# Editing a minibinder against a Bacteroidota carboxymuconolactone decarboxylase-like domain-containing protein

Target sequence: METTLNFEIKTSENAPAASQSILAAAKKAYGFAPNLLGLMGNHPALLHAYWEGDNFLAKNSVLTPIERQVAFLSASYENNCHYCMAAHSTIGQMTKVPQDVIDALREGTTIPNAKLEALSQYVKATTVKRGRVSEEDIQNFLSAGFTQESMLEVITIVGFKVFTNYINYLAQTPVDAAFQANAWTPRS

Starting binder: DDDDDDDDDDLNQKLIALIFKLLELLAANPDGGDTDTRKILQKLKQIKMEEMDENGIVVDIII

Modelled complex:
């Protein structure tokens, strides 16, 4: 980044007032406030949209926890996000995503599970085509056993990864120590 | 049930925070993260994931 941009990583003590409770809640929930959330905290509307939306999704998802991590990694791979690739690799390990699946997602190779591969391809198509998926994209996804509601959840996931992947590039978000074992180098 | 969610959420939060703290300590001391420390962390992660999966708690990490 050659710009003069300098977003400060905010805390529950120095963030805009409307961001402080979320940053405190994250620290309580995880033992630290992830740098991503501290950066989003510079603009409370971004932080609230992401935090509240993703919390609601986690409790109301029609995808399994493994499937959600596959989707997060698929969108983040296409958006080339160093931070989210590291974070979701780590969370994927914690949520029992098989390591060979994580490795394939990180390398951009075929996932050795047909249903997860179909999910990943649909998420990638949604991301790259900016929602304008083809009839073939749709048919491949449905044929793998996903539903029309799953298609809407993919929109939700891709949207949340726009919030996270875009700020992480713009702010060059430092990868938190907890995620550093899974550091990931963006493609040139 | 909603009444049980608070107790499960508190335990889940404490365990997740412990796992992240151990990951942070290993990152801060990459050479000193000896084989025993890494084995303990891997066992703790595996044990927690098995317990969380059985209880359906794994879904609450928002990053």
């Amino acid at each position: 980044m050659e710009t003069t941009l300098n977003f400060e990583i905010k805390t529950s003590e120095n963030a805009p007032a409307a961001s402080q409770s979320i940053l405190a809640a994250a620290k309580k929930a995880y033992g630290f406030a992830p740098n991503l959330l501290g950066l989003m905290g510079n603009h409370p509307a971004l932080l609230h949209a992401y935090w509240e939306g993703d919390n609601f999704l986690a409790k109301n998802s029609v995808l399994t926890p493994i499937e959600r991590q596959v989707a997060f990694l698929s969108a983040s791979y296409e958006n080339n996000c160093h931070y989210c690739m590291a974070a979701h690799s780590t969370i994927g390990q914690m949520t029992k995503v098989p390591q060979d699946v994580i490795d394939a997602l990180r390398e951009g190779t075929t996932i050795p599970n047909a249903k997860l591969e179909a999910l990943s391809q649909y998420v990638k198509a949604t991301t790259v085509k900016r929602g304008r998926v083809s009839e073939e994209d749709i048919q491949n996804f449905l044929s793998a056993g996903f539903t029309q509601e799953s298609m809407l959840e993919v929109i939700t996931i891709v949207g949340f990864k726009v919030f996270t992947n875009y700020i992480n590039y713009l702010a060059q978000t430092p990868v938190d120590a907890a995620f550093q074992a899974n550091a990931w180098t963006p493609r040139s | 049930d909603d009444d049980d969610d608070d107790d499960d959420d508190d335990l889940n939060q404490k365990l997740i925070a412990l796992i992240f703290k151990l990951l942070e300590l290993l990152a801060a001391n990459p050479d000193g993260g000896d084989t025993d420390t890494r084995k303990i962390l891997q066992k703790l992660k595996q044990i927690k994931m098995e317990e969380m999966d059985e209880n359906g708690i794994v879904v609450d990490i928002i990053i």

All structures here were modelled, and computation rather than measurement decided whether an edit strengthened binding, weakened it or left it unchanged.

## 1. Binder position 63

The edit p.Ile63Lys was computed to be unfavorable. It put a charged side chain at the binder's C-terminus, but neither parent nor mutant could be placed reliably on the target, so contacts offered no explanation.

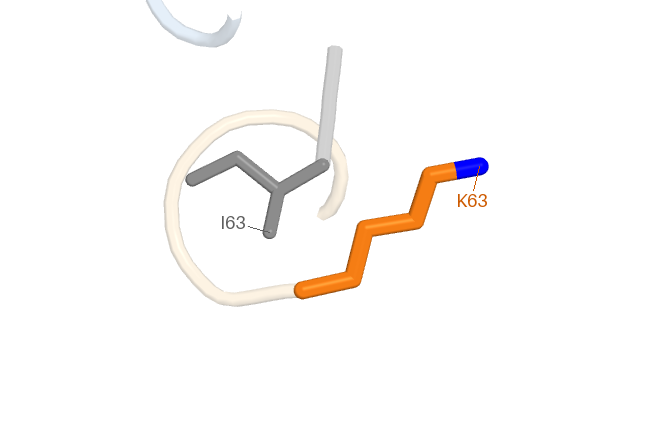
The p.Ile63Lys site with the old binder overlaid on the new pose, the old side chain in gray and the new in orange, and no target residue (blue in the close-ups) near enough to draw. These views use one predicted model apiece and draw its polar contacts as dashes; the text counts only contacts that most of the models share.

## 2. Binder positions 13 and 20

With p.Gln13Glu/p.Phe20Trp, the mutant was a poorer predicted binder. The first helix gained an acid and a larger aromatic ring, while the binding mode remained uncertain.

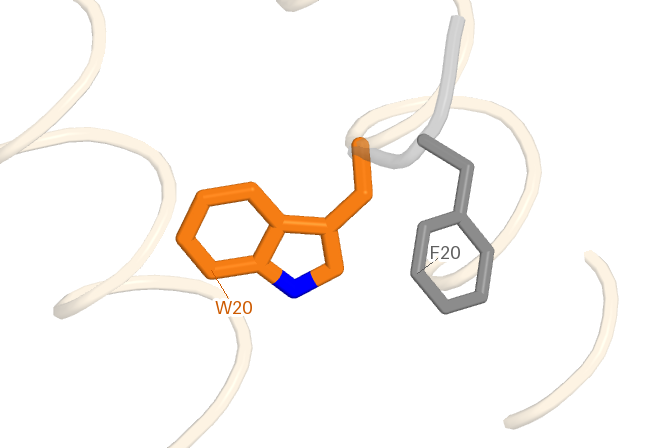
The p.Phe20Trp site, old binder overlaid on the new pose, with no target residue in range.

## 3. Binder positions 23, 50 and 61

The mutant p.Leu23Phe/p.Glu50Trp/p.Ile61Asn was less likely to bind, by the model. Each helix received an aromatic residue and the C-terminal tail a polar one. Without a dependable pose, the setback could not be traced.

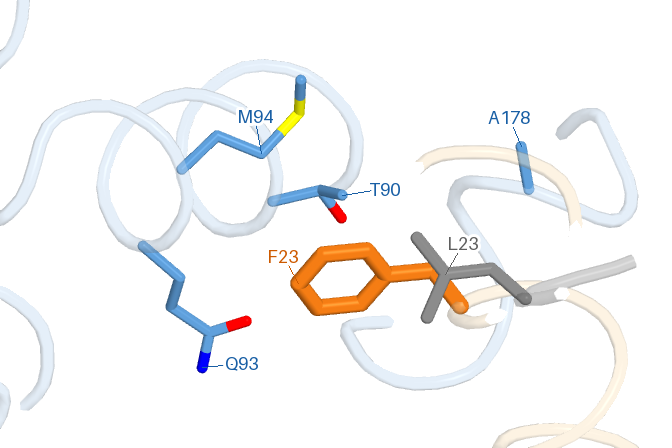
The p.Leu23Phe site with target Thr90, Gln93, Met94 and Ala178.

## 4. Binder positions 13 and 27

The pair p.Gln13Tyr/p.Ala27Met was computed to be roughly neutral. Larger, more hydrophobic side chains on the first helix left the docking unresolved, and the starting design remained the parent.

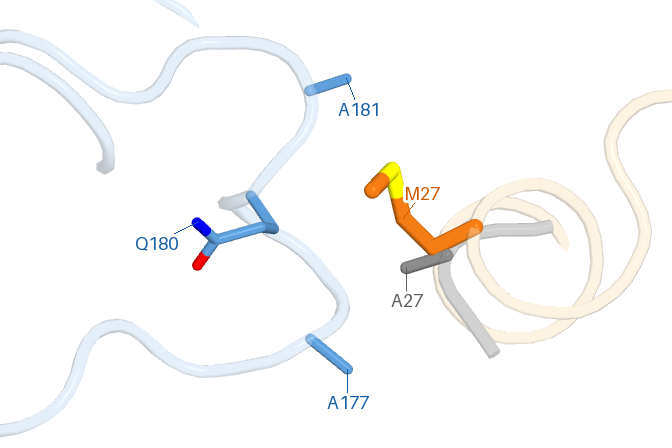
The p.Ala27Met site with target Ala177, Gln180 and Ala181.

## 5. Binder positions 38 and 47

The mutant p.Arg38Ile/p.Ile47Gly was more likely to bind, by the model, and became the parent. A credible pose emerged, yet neither of these second-helix residues touched the target consistently. Removing a charge and a bulky side chain may have changed how the binder itself folded.

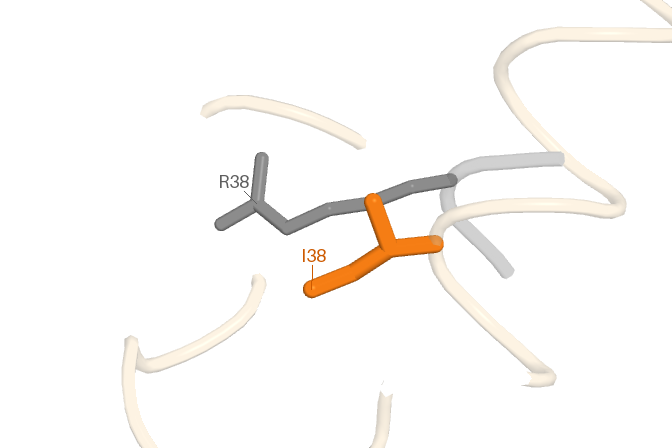
The p.Arg38Ile site, old binder overlaid on the new pose, with no target residue nearby.

## 6. Binder positions 49 and 62

Together, p.Met49Ile/p.Ile62Val gave a better predicted binder and were kept. Ile49, on the second helix, lay against target Met94 as methionine had. In the tail, Val62 retained a backbone hydrogen bond to target Tyr30 and contact with Tyr50, Trp51 and Asp54, but no longer reached Asn55.

Binder Phe20 and Val59 now met target Ile91, while binder Ile63 traded Ile91 for His88. This rearranged packing may explain the gain, though neither edit was tested alone.

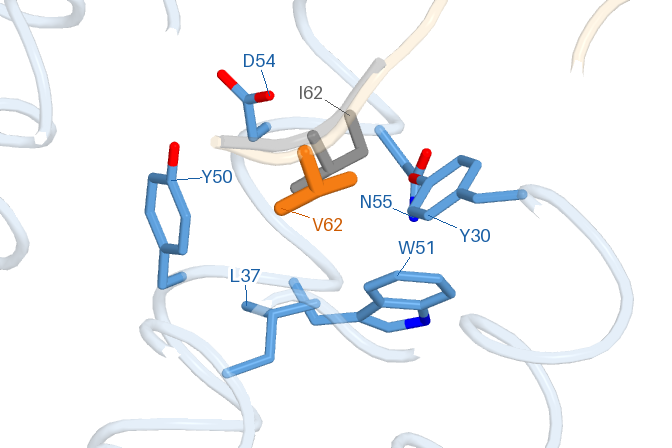
The p.Ile62Val site with target Tyr30, Leu37, Tyr50, Trp51, Asp54 and Asn55.

## 7. Binder position 63

On its own, p.Ile63Val was computed to be favorable and was carried forward. The terminal residue still nestled against target Pro34, Ala87 and Phe179, with backbone hydrogen bonds to Tyr50 and Lys161, but lost its packing and hydrogen bond with His88.

Meanwhile, binder Ile61 gained target Phe32 and Pro34, and binder Val62 gained target Leu37. Valine is a methylene smaller than isoleucine and still hydrophobic, which probably let the tail settle more comfortably.

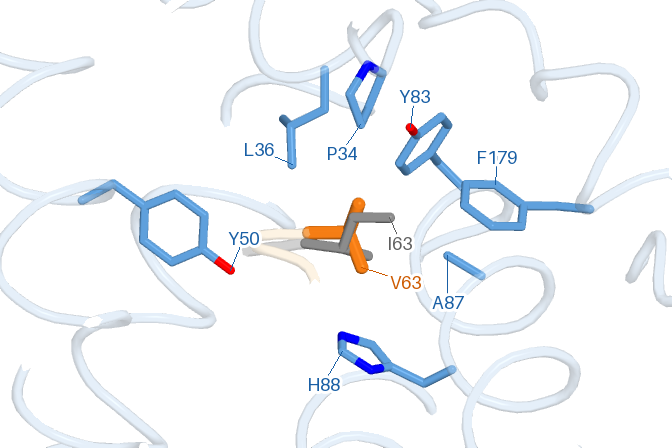
The p.Ile63Val site with target Pro34, Tyr50, Ala87, His88 and Phe179.

## 8. Binder positions 13, 50 and 61

The next mutant, p.Gln13Lys/p.Glu50Asp/p.Ile61Val, was a better predicted binder and replaced the parent. Lys13 rested on target Ala29 as glutamine had. Asp50 formed a salt bridge with target Lys96, which glutamate had only grazed. Binder Asp53 gave up its own bridge to that lysine, and binder Ile49 came into contact with it.

Val61 kept target Tyr30 and Ile91 but released Phe32 and Pro34, and binder Val62 lost target Leu37. A better placed charge pair might have outweighed these losses, but the edits' contributions could not be separated.

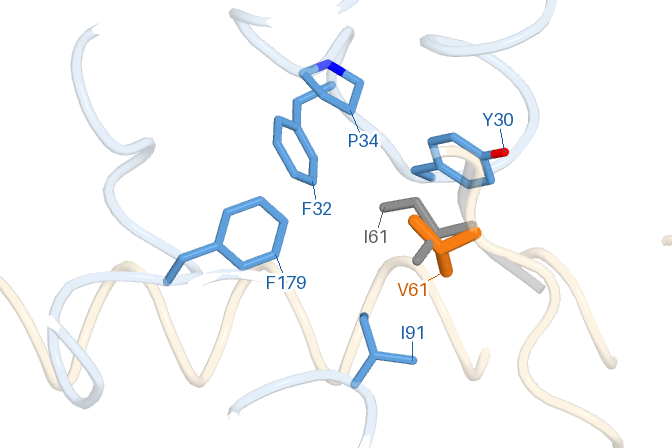
The p.Ile61Val site with target Tyr30, Phe32, Pro34 and Ile91.

## 9. Binder position 60

The edit p.Asp60Arg was computed to be strongly unfavorable. Asp60, in the tail, had lain against target Ala58. With the longer, oppositely charged arginine, the complex had no trustworthy pose, and that modest original contact did not explain so large a drop.

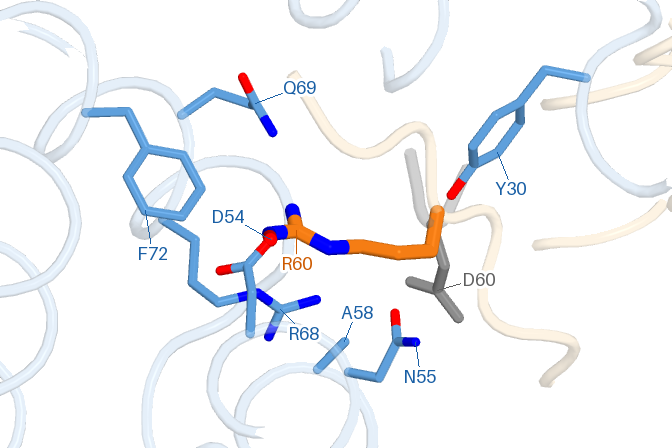
The p.Asp60Arg site with target Tyr30, Asp54, Ala58 and Arg68.

## 10. Binder position 5

With p.Asp5Ala, the mutant was about as likely to bind, by the model, and the parent stayed. Neither side chain in this acidic N-terminal stretch engaged the target steadily, so the charge seemed dispensable.

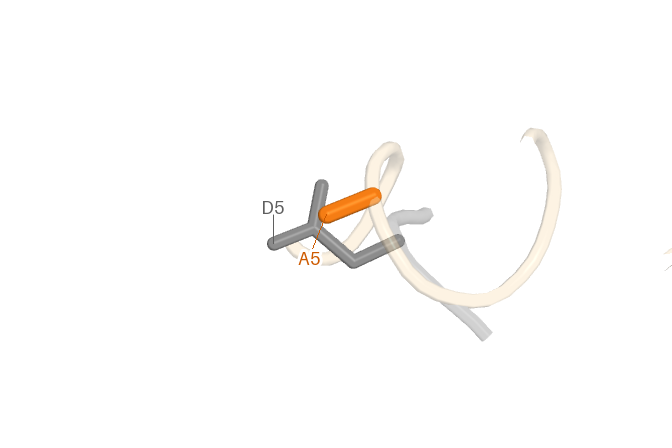
The p.Asp5Ala site, with no target residue in range.

## 11. Binder positions 23, 46 and 58

The mutant p.Leu23Lys/p.Gln46Glu/p.Val58Glu was a far poorer predicted binder and could no longer be docked with confidence. In the parent, Leu23 had leaned on target Ala178, Val58 had touched target Pro65, and Gln46 had just brushed target Lys96. Charges are costly to bury against nonpolar surfaces, so replacing the leucine or valine was a plausible, though unproven, cause.

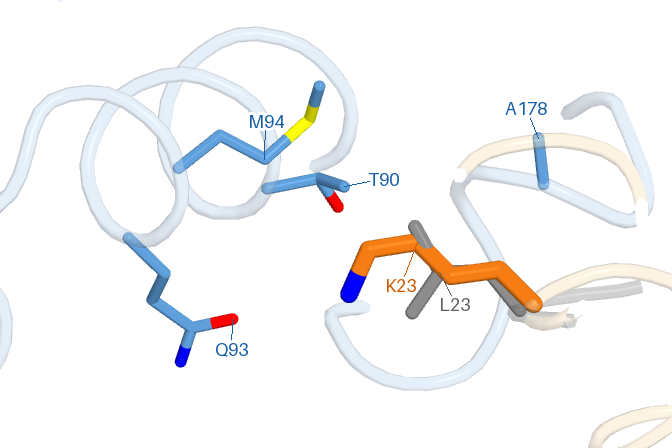
The p.Leu23Lys site with target Thr90, Gln93, Met94 and Ala178.

## 12. Binder position 4

The edit p.Asp4Glu was computed to be about neutral and was not retained. It lengthened an acidic side chain near the N-terminus that had no lasting target contact in either form.

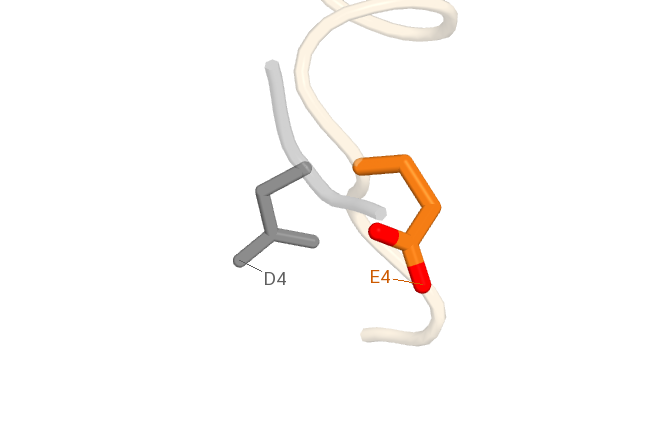
The p.Asp4Glu site, with no target residue nearby.

## 13. Binder positions 29 and 53

Combining p.Asn29Leu/p.Asp53Ala made the mutant more likely to bind, by the model, and it became the parent. Position 29, between the helices, had no persistent target contact before or after. Ala53 touched target Lys96 as aspartate had. With binder Asp50 having taken over the salt bridge, alanine may have removed a redundant charge and steadied the helix, but the contacts did not show which edit helped.

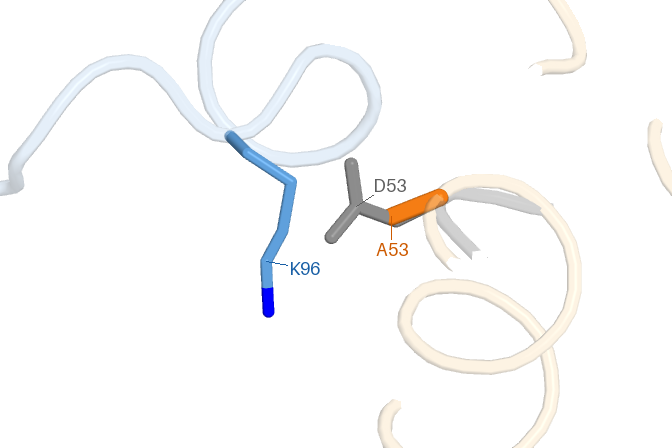
The p.Asp53Ala site with target Lys96.

## 14. Binder position 49

The single edit p.Ile49Leu produced a poorer predicted binder. Isoleucine had touched both target Met94 and Lys96, whereas leucine kept only Met94, and binder Ala53 also lost Lys96. Since these side chains are isomers, shape was the likely cause: branching close to the backbone seemed to fit this spot better.

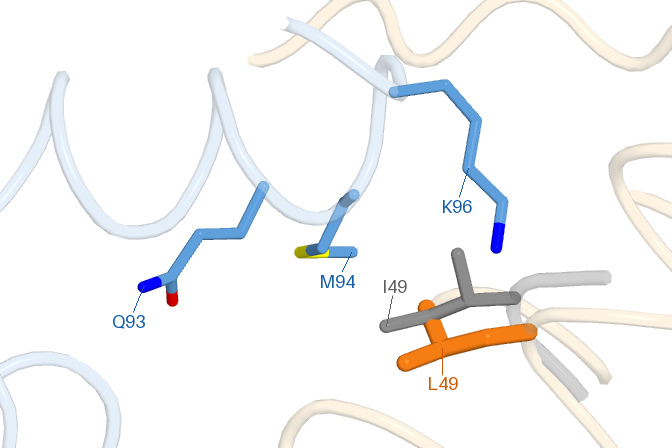
The p.Ile49Leu site with target Gln93, Met94 and Lys96.

## 15. Binder positions 3 and 60

The pair p.Asp3Glu/p.Asp60Arg was computed to be essentially neutral and was not adopted. Position 3 had no regular target contact either way. Asp60 had only skimmed target Tyr30, Ala58 and Arg68, while Arg60 lay against Ala58 and Lys59, close to the latter's like charge.

The same arginine had been strongly unfavorable in the prediction for mutant 9. Its effect may depend on the surrounding sequence, but the contacts did not explain the difference.

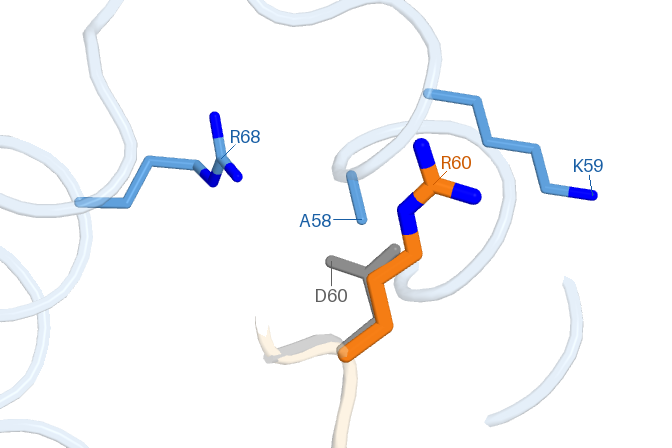
The p.Asp60Arg site with target Ala58, Lys59 and Arg68.

## 16. Binder positions 4 and 31

With p.Asp4Glu/p.Asp31Pro, the mutant was a comparable predicted binder, and the parent was retained. Neither loop position held a stable target contact before or after, which may be why even a rigid proline was tolerated.

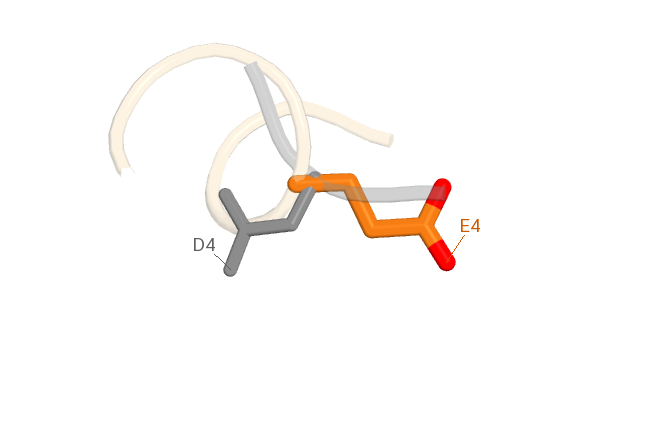
The p.Asp4Glu site, with no target residue close enough to draw.

## The resulting design

Mutant 13 was the best overall, a far better predicted binder than the start, with a confidently modelled interface. It carried p.Gln13Lys/p.Asn29Leu/p.Arg38Ile/p.Ile47Gly/p.Met49Ile/p.Glu50Asp/p.Asp53Ala/p.Ile61Val/p.Ile62Val/p.Ile63Val.

Final binder: DDDDDDDDDDLNKKLIALIFKLLELLAALPDGGDTDTIKILQKLKQGKIDEMAENGIVVDVVV

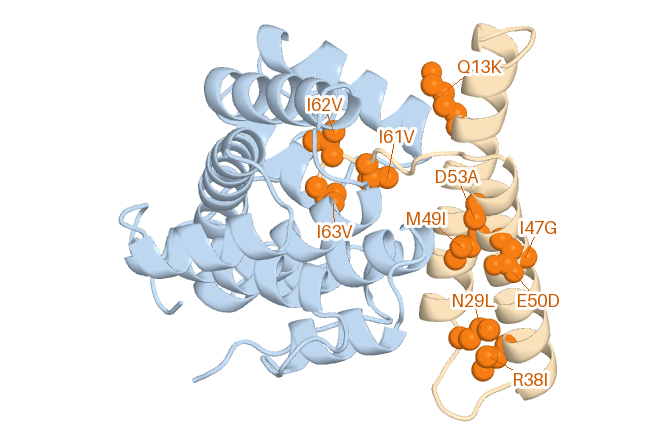
The whole final complex, with the target pale blue, the binder pale orange and side chains that differ from the start as orange spheres.

## What this target wants

The predictions favor a binder tail with compact hydrophobic side chains at positions 61 to 63. Valines there met a largely aromatic and aliphatic target surface, including Tyr30, Pro34, Tyr50, Trp51, Ile91 and Phe179, while their backbone hydrogen-bonded to Tyr30, Tyr50 and Lys161. Binder Val58 and Val59 extended this contact to target Pro65 and Met94.

On the first helix, the modelled interface centered on aromatic Phe20, against target Tyr30, Phe32, Ile91, Met94, Ala178 and Phe179, supported by aliphatic Ile19 and Leu23. On the second, the predictions favor isoleucine at 49 beside target Met94 and Lys96. An acid at 50 and alanine at 53 also suited Lys96, though both arrived with other edits.

The predictions argue against leucine at binder position 49, lysine at 63 and, less specifically, charges at the nonpolar contacts 23 and 58. Arginine at 60 was risky at worst and neutral at best, and edits to the acidic N-terminus brought no computed benefit.